The binder covers a helical face of a four helix bundle protein from Flavobacteriaceae. Leucines, isoleucines, alanines and a tyrosine form a long nonpolar strip on this face, with lysines along its edges. The binder, an 87-residue miniprotein, lays its first helix along the strip and its second helix alongside.

Target sequence: MFSYEKLNVWQKARELSVKIYKSTKDFSSEEKFGLTSQMRRAAVSISSNIAEGTGRHSFKDKARFTEIAYSSALELLNQLILSKDLEFLSYEI

Starting binder: MLEELIEILEILQIDFIEIILAKYEDGDEDPDDVIEELENALEFSKAFIEAIEEADKDNGDFPDFSELLKKLKEYMDTILDNLKKLK

All structures and outcomes here are computed from models of the interface, not measured. Each trial mutates the reference, the best binder so far, and its mutations carry forward only if they improve on it.

## Trial 1

Binder Leu12 rests on target Ile50, Ala69 and Tyr70, and binder Phe62 on target Ile81 and Lys84. What does Leu12→Met/Glu18→Lys/Phe62→Ile do?

Prediction: It is expected to hurt. Lys18 pairs with target Glu5, but Met12 loses Ile50 and Ile62 makes little contact. The new salt bridge probably cannot repay the lost packing.

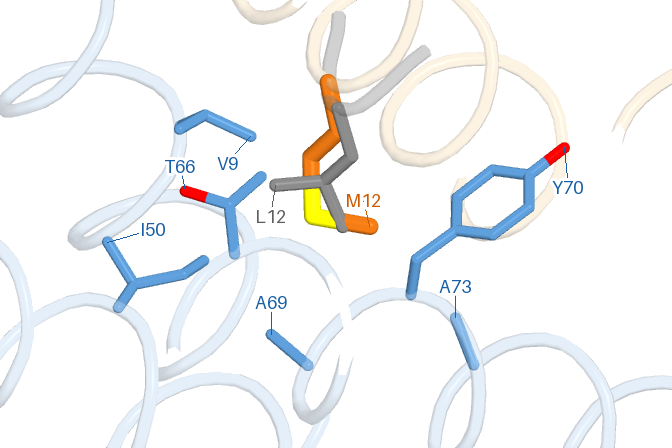
Leu12→Met near target Ile50, Ala69 and Tyr70, with the old side chain gray, the new one orange and target residues blue. Throughout, dashed lines are the polar contacts of just the one model drawn; the text goes by what most predictions agree on, which may be fewer bonds.

## Trial 2

Binder Ile8 sits among target Val9, Lys12, Ala13 and Leu16, while binder Phe65 meets target Ile81. How does Ile8→Tyr/Phe65→Tyr fare?

Prediction: A large predicted loss. The binder cannot be placed reliably, so its new contacts are unknown. Tyrosine may be too bulky for position 8, though either mutation could be responsible.

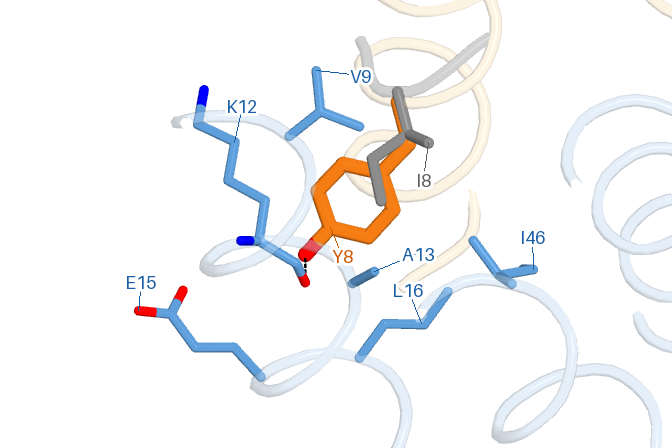
Ile8→Tyr with target Val9, Lys12, Ala13 and Leu16.

## Trial 3

Further along from Ile8, binder Gln13 hydrogen-bonds to target Tyr70, and binder Ala22 touches target Phe59. What follows from Ile8→Val/Gln13→Ser/Ala22→Asp?

Prediction: Predicted affinity falls. Ser13 keeps the hydrogen bond, but Val8 no longer reaches target Ala13 or Leu16, and Asp22 only grazes Phe59. Thinner nonpolar contact is a likely cause.

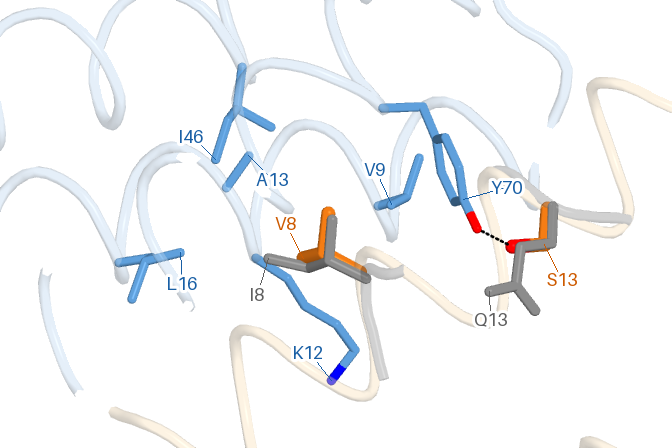
Ile8→Val/Gln13→Ser with target Val9, Ala13, Leu16 and Tyr70.

## Trial 4

Binder Ile19 lies against target Phe59, Lys62 and Ala63, and binder Asn59 brushes target Asp85. What is the effect of Ile19→Glu/Asn59→His?

Prediction: The variant outperforms in silico and becomes the reference. Glu19 forms a salt bridge with target Lys6 and replaces binder Asp15 as hydrogen-bond partner to target Thr66. His59 has no stable partner, so the gain plausibly comes from placing a carboxylate among polar, positive neighbors.

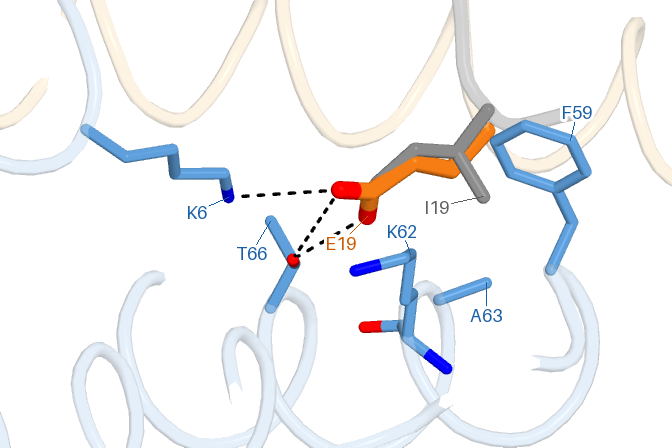
Ile19→Glu with target Lys6, Lys62, Ala63 and Thr66.

## Trial 5

Binder Leu9 contacts target Tyr70, Ala73, Leu74 and Leu77, the last shared with binder Ala51. How does Leu9→Met/Ala51→Ser/Asp58→Asn compare?

Prediction: Predicted affinity is about level, and the reference stays. Met9 keeps all but Ala73, while Ser51 and Asn58 have no steady partners. Methionine seems a workable nonpolar substitute here.

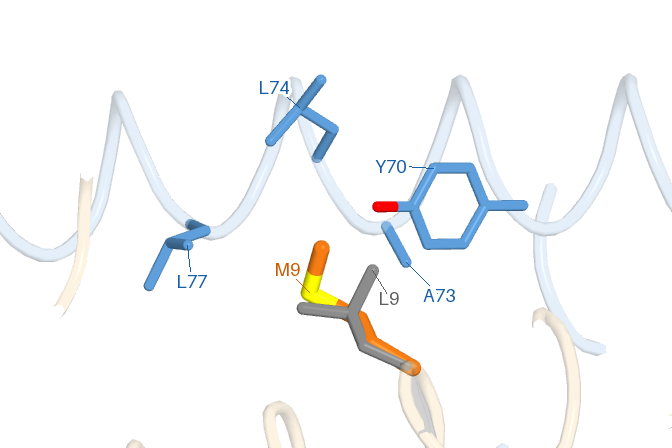
Leu9→Met with target Tyr70, Ala73, Leu74 and Leu77.

## Trial 6

Binder Leu5 nestles among target Leu16, Ala73, Leu76 and Leu77, two turns from binder Leu12. Binder Lys23 meets target Phe59 and Lys60. What about Leu5→Val/Leu12→Ala/Lys23→Pro?

Prediction: The variant underperforms in silico. Val5 loses Leu76, and Ala12 retains only target Tyr70. Alanine probably leaves a gap, and proline, lacking a backbone NH, may disturb the helix.

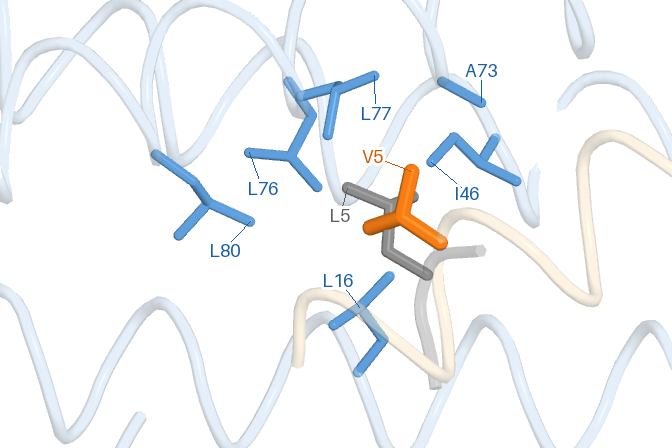
Leu5→Val with target Leu16, Ala73, Leu76 and Leu77.

## Trial 7

Binder Leu12 and Gln13 both lean on target Tyr70. What does Leu12→Ile/Gln13→Asn change?

Prediction: It brings a predicted loss. Ile12 gives up target Ile50 and Ala69, and Asn13 makes no hydrogen bond to Tyr70. Isoleucine matches leucine in size but branches nearer the backbone, suggesting that shape matters here.

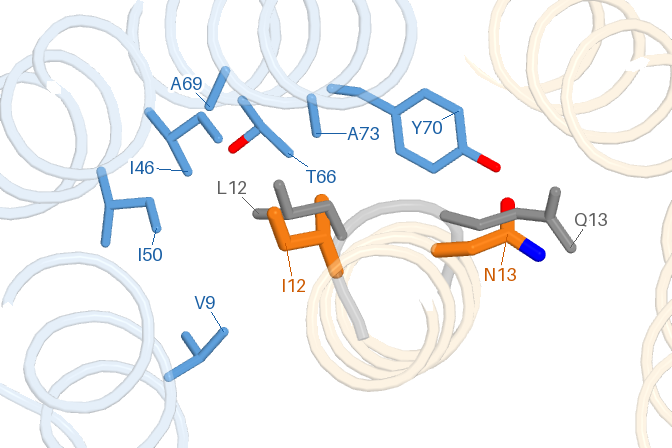
Leu12→Ile/Gln13→Asn with target Ile50, Ala69 and Tyr70.

## Trial 8

Binder Asp15 pairs with target Lys6, and binder Phe48, in helix 2, covers target Leu74 and Leu77. How does Asp15→Trp/Phe48→Leu do?

Prediction: Little changes in silico, so neither mutation is kept. Trp15 spreads over target Lys6, Val9 and Ile50, while Leu48 holds only Leu74. New packing may offset the lost salt bridge and smaller side chain.

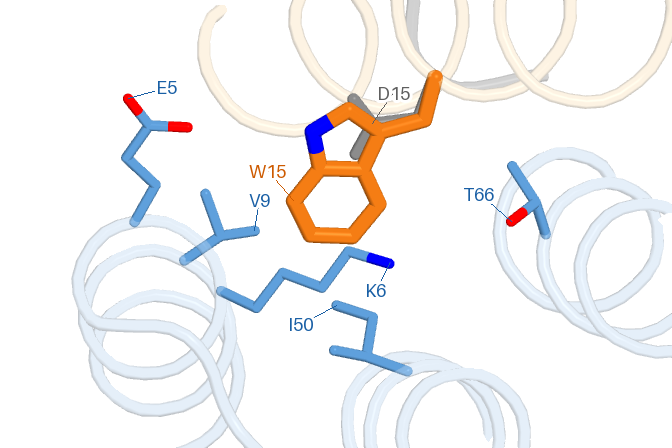
Asp15→Trp with target Lys6, Val9 and Ile50.

## Trial 9

Unlike Phe48 on its target leucines, binder Asp58 has no steady partner. What comes of Phe48→Trp/Asp58→Lys?

Prediction: The computed result is roughly a tie, and the reference stands. Trp48 keeps both leucines and hydrogen-bonds to target Tyr70, while Lys58 pairs with target Asp85. A lost salt bridge between binder Glu29 and target Lys60 may cancel these additions.

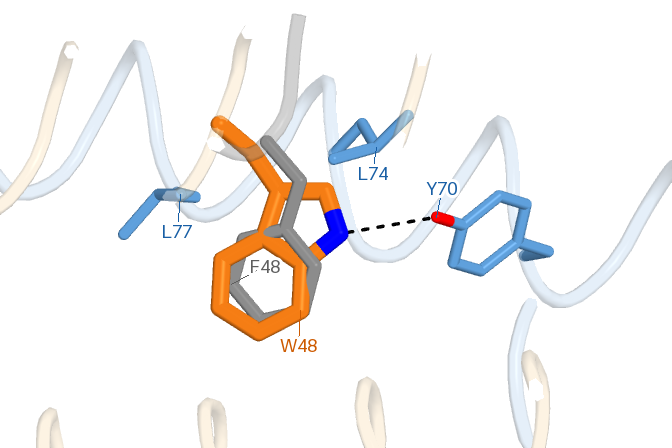
Phe48→Trp with target Tyr70, Leu74 and Leu77.

## Trial 10

Binder Leu2 skims target Leu77, Leu80 and Lys84, while binder Asp15 and Ala55 meet target Lys6 and Ile81, respectively. What does Leu2→Arg/Asp15→Glu/Ala55→Val do?

Prediction: Predicted affinity falls. Arg2 sits near positive Lys84, Glu15 touches Lys6 without a salt bridge, and Val55 leaves Ile81. Poorer charge matching probably contributes.

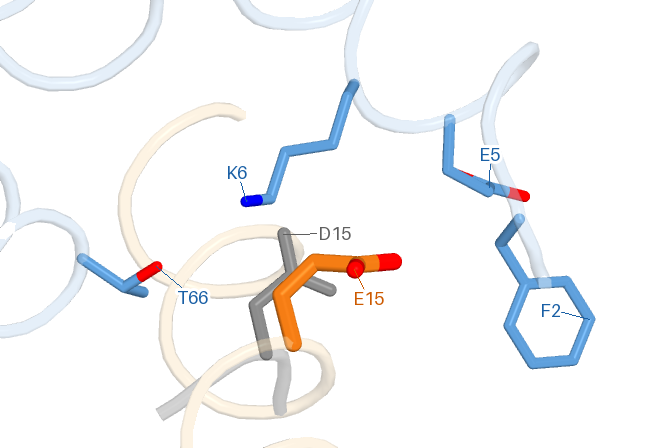
Asp15→Glu with target Glu5, Lys6 and Thr66.

## Trial 11

Binder Glu7 pairs with target Lys12, and binder Gln13 bonds to target Tyr70. How does Glu7→Asp/Gln13→Tyr/Asp58→Tyr fare?

Prediction: The set is expected to hurt. Tyr58 gains target Ile81 and Asp85, but Asp7 seems too short to reach Lys12, and Tyr13 drops the hydrogen bond. Binder Glu19 also loses its polar links, likely adding to the cost.

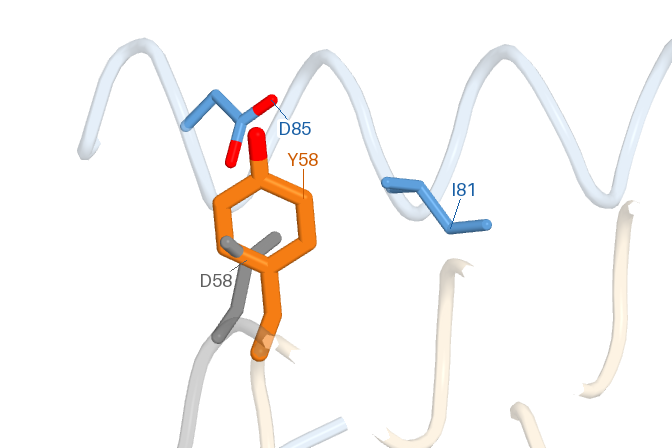
Asp58→Tyr with target Ile81 and Asp85.

## Trial 12

Binder Leu5 occupies its leucine-rich site, binder Phe44 spans target Glu67, Tyr70, Ser71 and Leu74, and binder Glu37 has no lasting contact. What about Leu5→Thr/Glu37→Asn/Phe44→Leu?

Prediction: Predicted affinity rises, and all three mutations carry forward. Thr5 touches only target Leu77, Leu44 keeps Tyr70 and Ser71, and Asn37 stays free. Binder Phe48 now reaches Tyr70, but the contacts do not readily explain the gain.

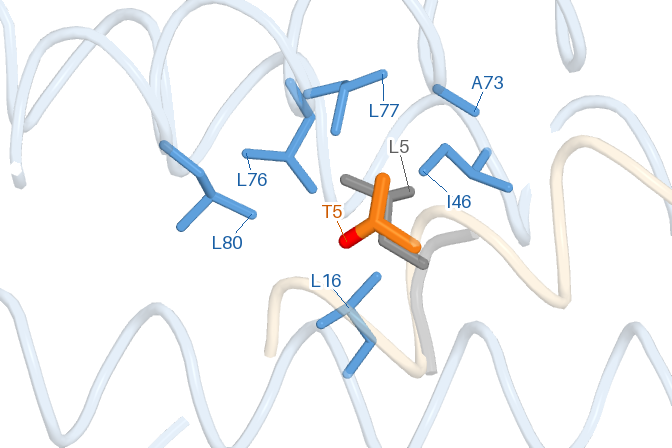
Leu5→Thr with target Leu16, Ala73, Leu76 and Leu77.

## Trial 13

Binder Leu2 now rests on target Leu77 and Ile93, while binder Asp15 pairs with target Lys6 near target Glu5. What follows from Leu2→Ala/Asp15→Ala?

Prediction: Predicted affinity falls sharply. Both alanines make only glancing contact. Removing nonpolar packing and a salt bridge together, with little in return, is the likely reason.

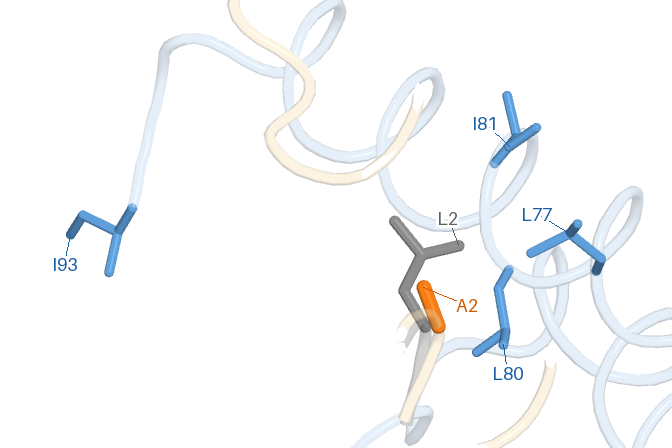
Leu2→Ala with target Leu77, Leu80 and Ile93.

## Trial 14

Binder Leu9, Leu12 and Phe48 surround target Tyr70. How does Leu9→Ile/Leu12→Ala/Phe48→Tyr compare?

Prediction: It underperforms badly in silico. No trustworthy arrangement of the complex emerges. Reshaping, shrinking and adding polarity to this cluster at once may dismantle the interface's nonpolar center.

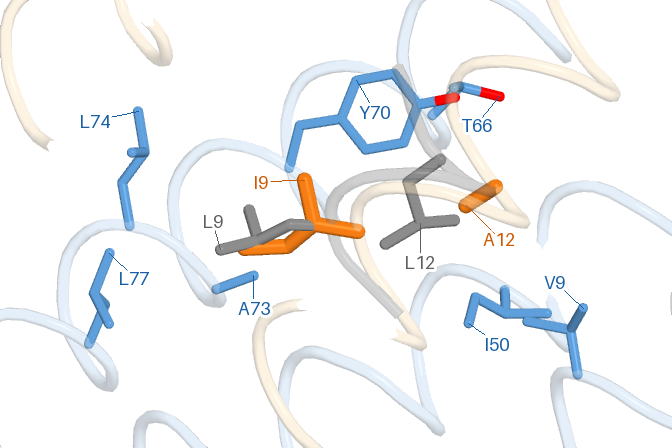
Leu9→Ile/Leu12→Ala with target Ile50, Tyr70, Leu74 and Leu77.

## Trial 15

Binder Gln13 lies against and bonds to target Tyr70, and binder Asp26 grazes target Phe59. What is the effect of Gln13→Ser/Asp26→Asn?

Prediction: A predicted loss. Ser13 preserves the hydrogen bond without the packing, and Asn26 loses touch. Binder Asp15 also loses its salt bridge to target Lys6, so the cost may be spread along the helix.

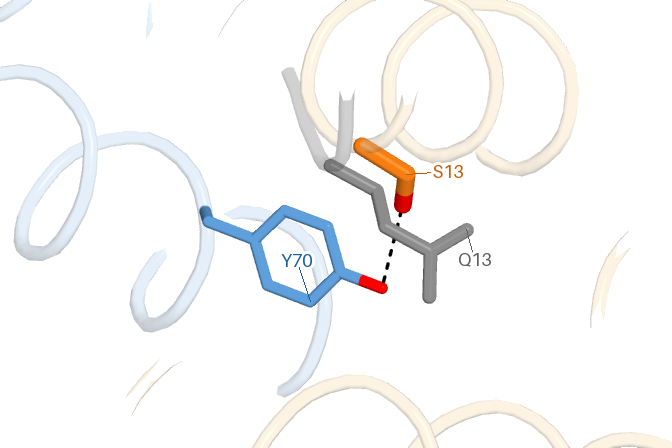
Gln13→Ser with target Tyr70.

## Trial 16

Binder Leu12 and Asp15 still meet target Ile50 and Lys6, respectively, while binder Ala51 scarcely reaches target Leu77, Asn78 and Ile81. What does Leu12→Met/Asp15→Gln/Ala51→Phe do?

Prediction: It is expected to hurt. Met12 retains leucine's partners and Phe51 fills out its contacts, but Gln15 turns from Lys6 to target Glu5. That switch, with binder Glu19 losing target Ala63 and Thr66, may outweigh the added packing.

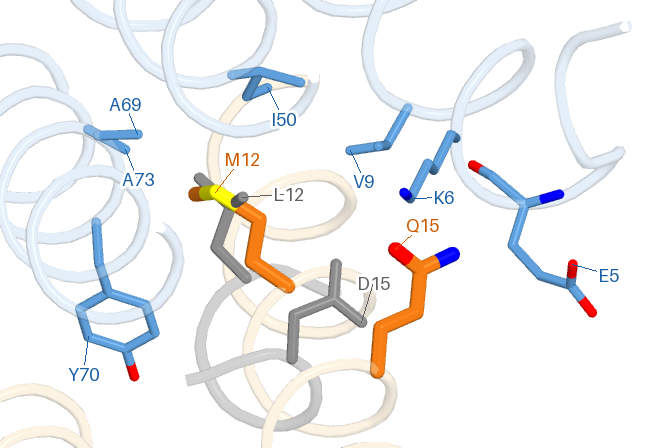
Leu12→Met/Asp15→Gln with target Glu5, Lys6, Ile50 and Tyr70.

## Trial 17

Binder Glu4 and Asp33 pair with target Lys19 and Lys60, respectively, and binder Ile52 brushes target Leu77. What comes of Glu4→Pro/Asp33→Met/Ile52→Leu?

Prediction: The predicted loss is large. Both salt bridges vanish, and Leu52 remains marginal. Lost charge pairing probably matters, and proline may also distort the start of helix 1.

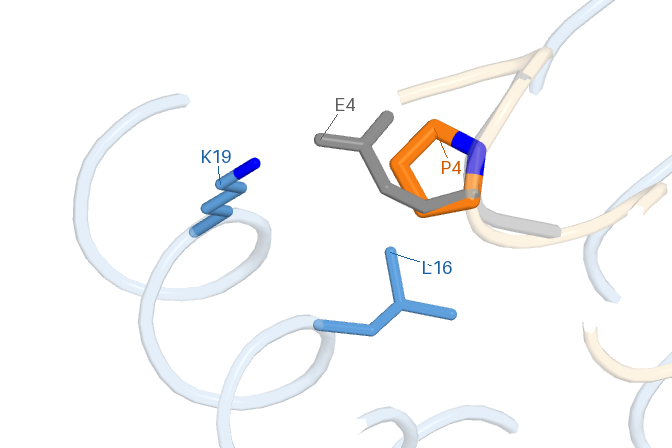
Glu4→Pro with target Leu16 and Lys19.

## Trial 18

Binder Gln13 bonds to target Tyr70, binder Lys23 now has no steady partner, and binder Ala55 touches target Ile81. How does Gln13→Ser/Lys23→Ser/Ala55→Leu fare?

Prediction: A predicted gain makes this the reference. Ser13 touches Tyr70 without bonding, Ser23 meets target Phe59 and Lys60, and Leu55 covers Ile81. Since Ser13 also appears in losing variants, a closer fit near position 23 or the larger Leu55 is the likelier source, though neither is isolated.

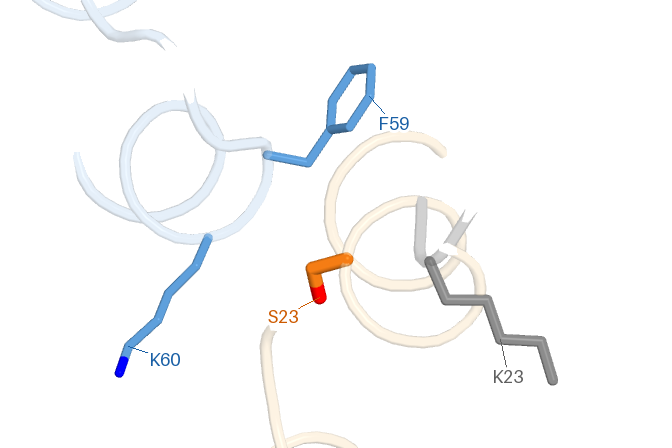
Lys23→Ser with target Phe59 and Lys60, the old binder overlaid on the new pose.

## Trial 19

Binder Ile11 touches target Val9, and binder Ala51 touches target Leu77. What does Ile11→Glu/Ala51→Gly/Ile52→Leu change?

Prediction: Predicted affinity hardly moves, and the reference stays. Glu11 keeps Val9 and adds a salt bridge to target Lys12, while Leu52 has no steady contact. Binder Gly51 and Phe48 loosen from Leu77, perhaps canceling any benefit.

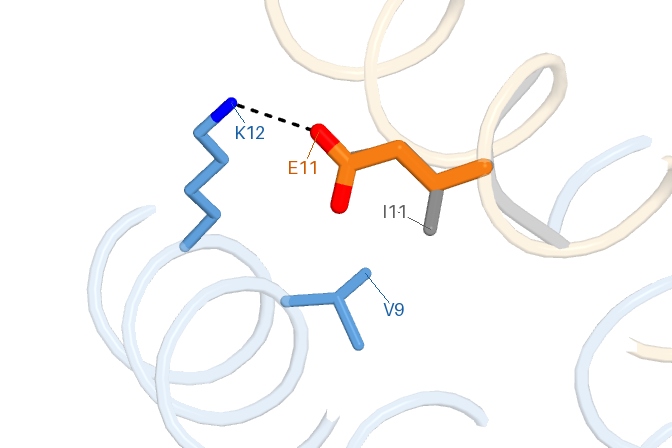
Ile11→Glu with target Val9 and Lys12.

## What the target wants

The best design comes from trial 18 and far outperforms the start in silico, with a confidently modelled interface. It carries Leu5→Thr/Gln13→Ser/Ile19→Glu/Lys23→Ser/Glu37→Asn/Phe44→Leu/Ala55→Leu/Asn59→His.

Final binder: MLEETIEILEILSIDFIEEILASYEDGDEDPDDVIENLENALELSKAFIEAIEELDKDHGDFPDFSELLKKLKEYMDTILDNLKKLK

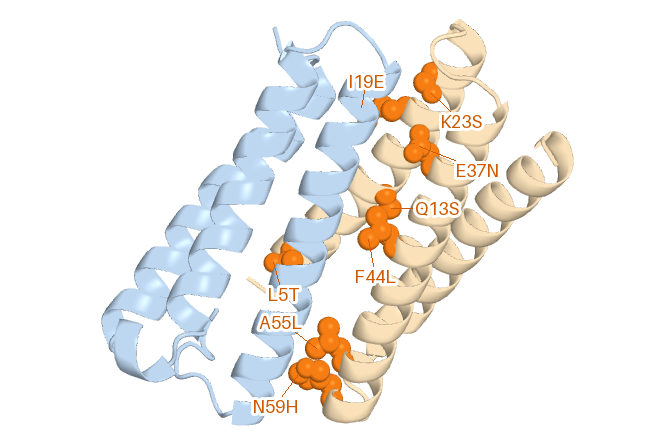
The final complex, with the target pale blue, the binder pale orange and side chains that differ from the start as orange spheres.

The predictions favor a nonpolar center, with binder Ile8 against target Val9, Ala13 and Leu16, and binder Leu9, Leu12 and Phe16 around target Tyr70. Binder Leu2, Phe48 and Leu55 extend this cover across target Leu74, Leu77 and Ile81. Around it they favor acids facing lysines: binder Glu4 with target Lys19, binder Glu7 with target Lys12, and binder Asp15 and Glu19 with target Lys6.

Smaller side chains can serve at binder positions 5, 13, 23 and 44, and tryptophan appears tolerated at 15 or 48. Because mutations come in groups, individual effects remain inferences. With that caution, the predictions argue against replacing binder Leu12, resizing Ile8, putting proline in helix 1, placing positive charge at position 2, or removing the acids at 4, 7 and 15 without supplying compensating packing.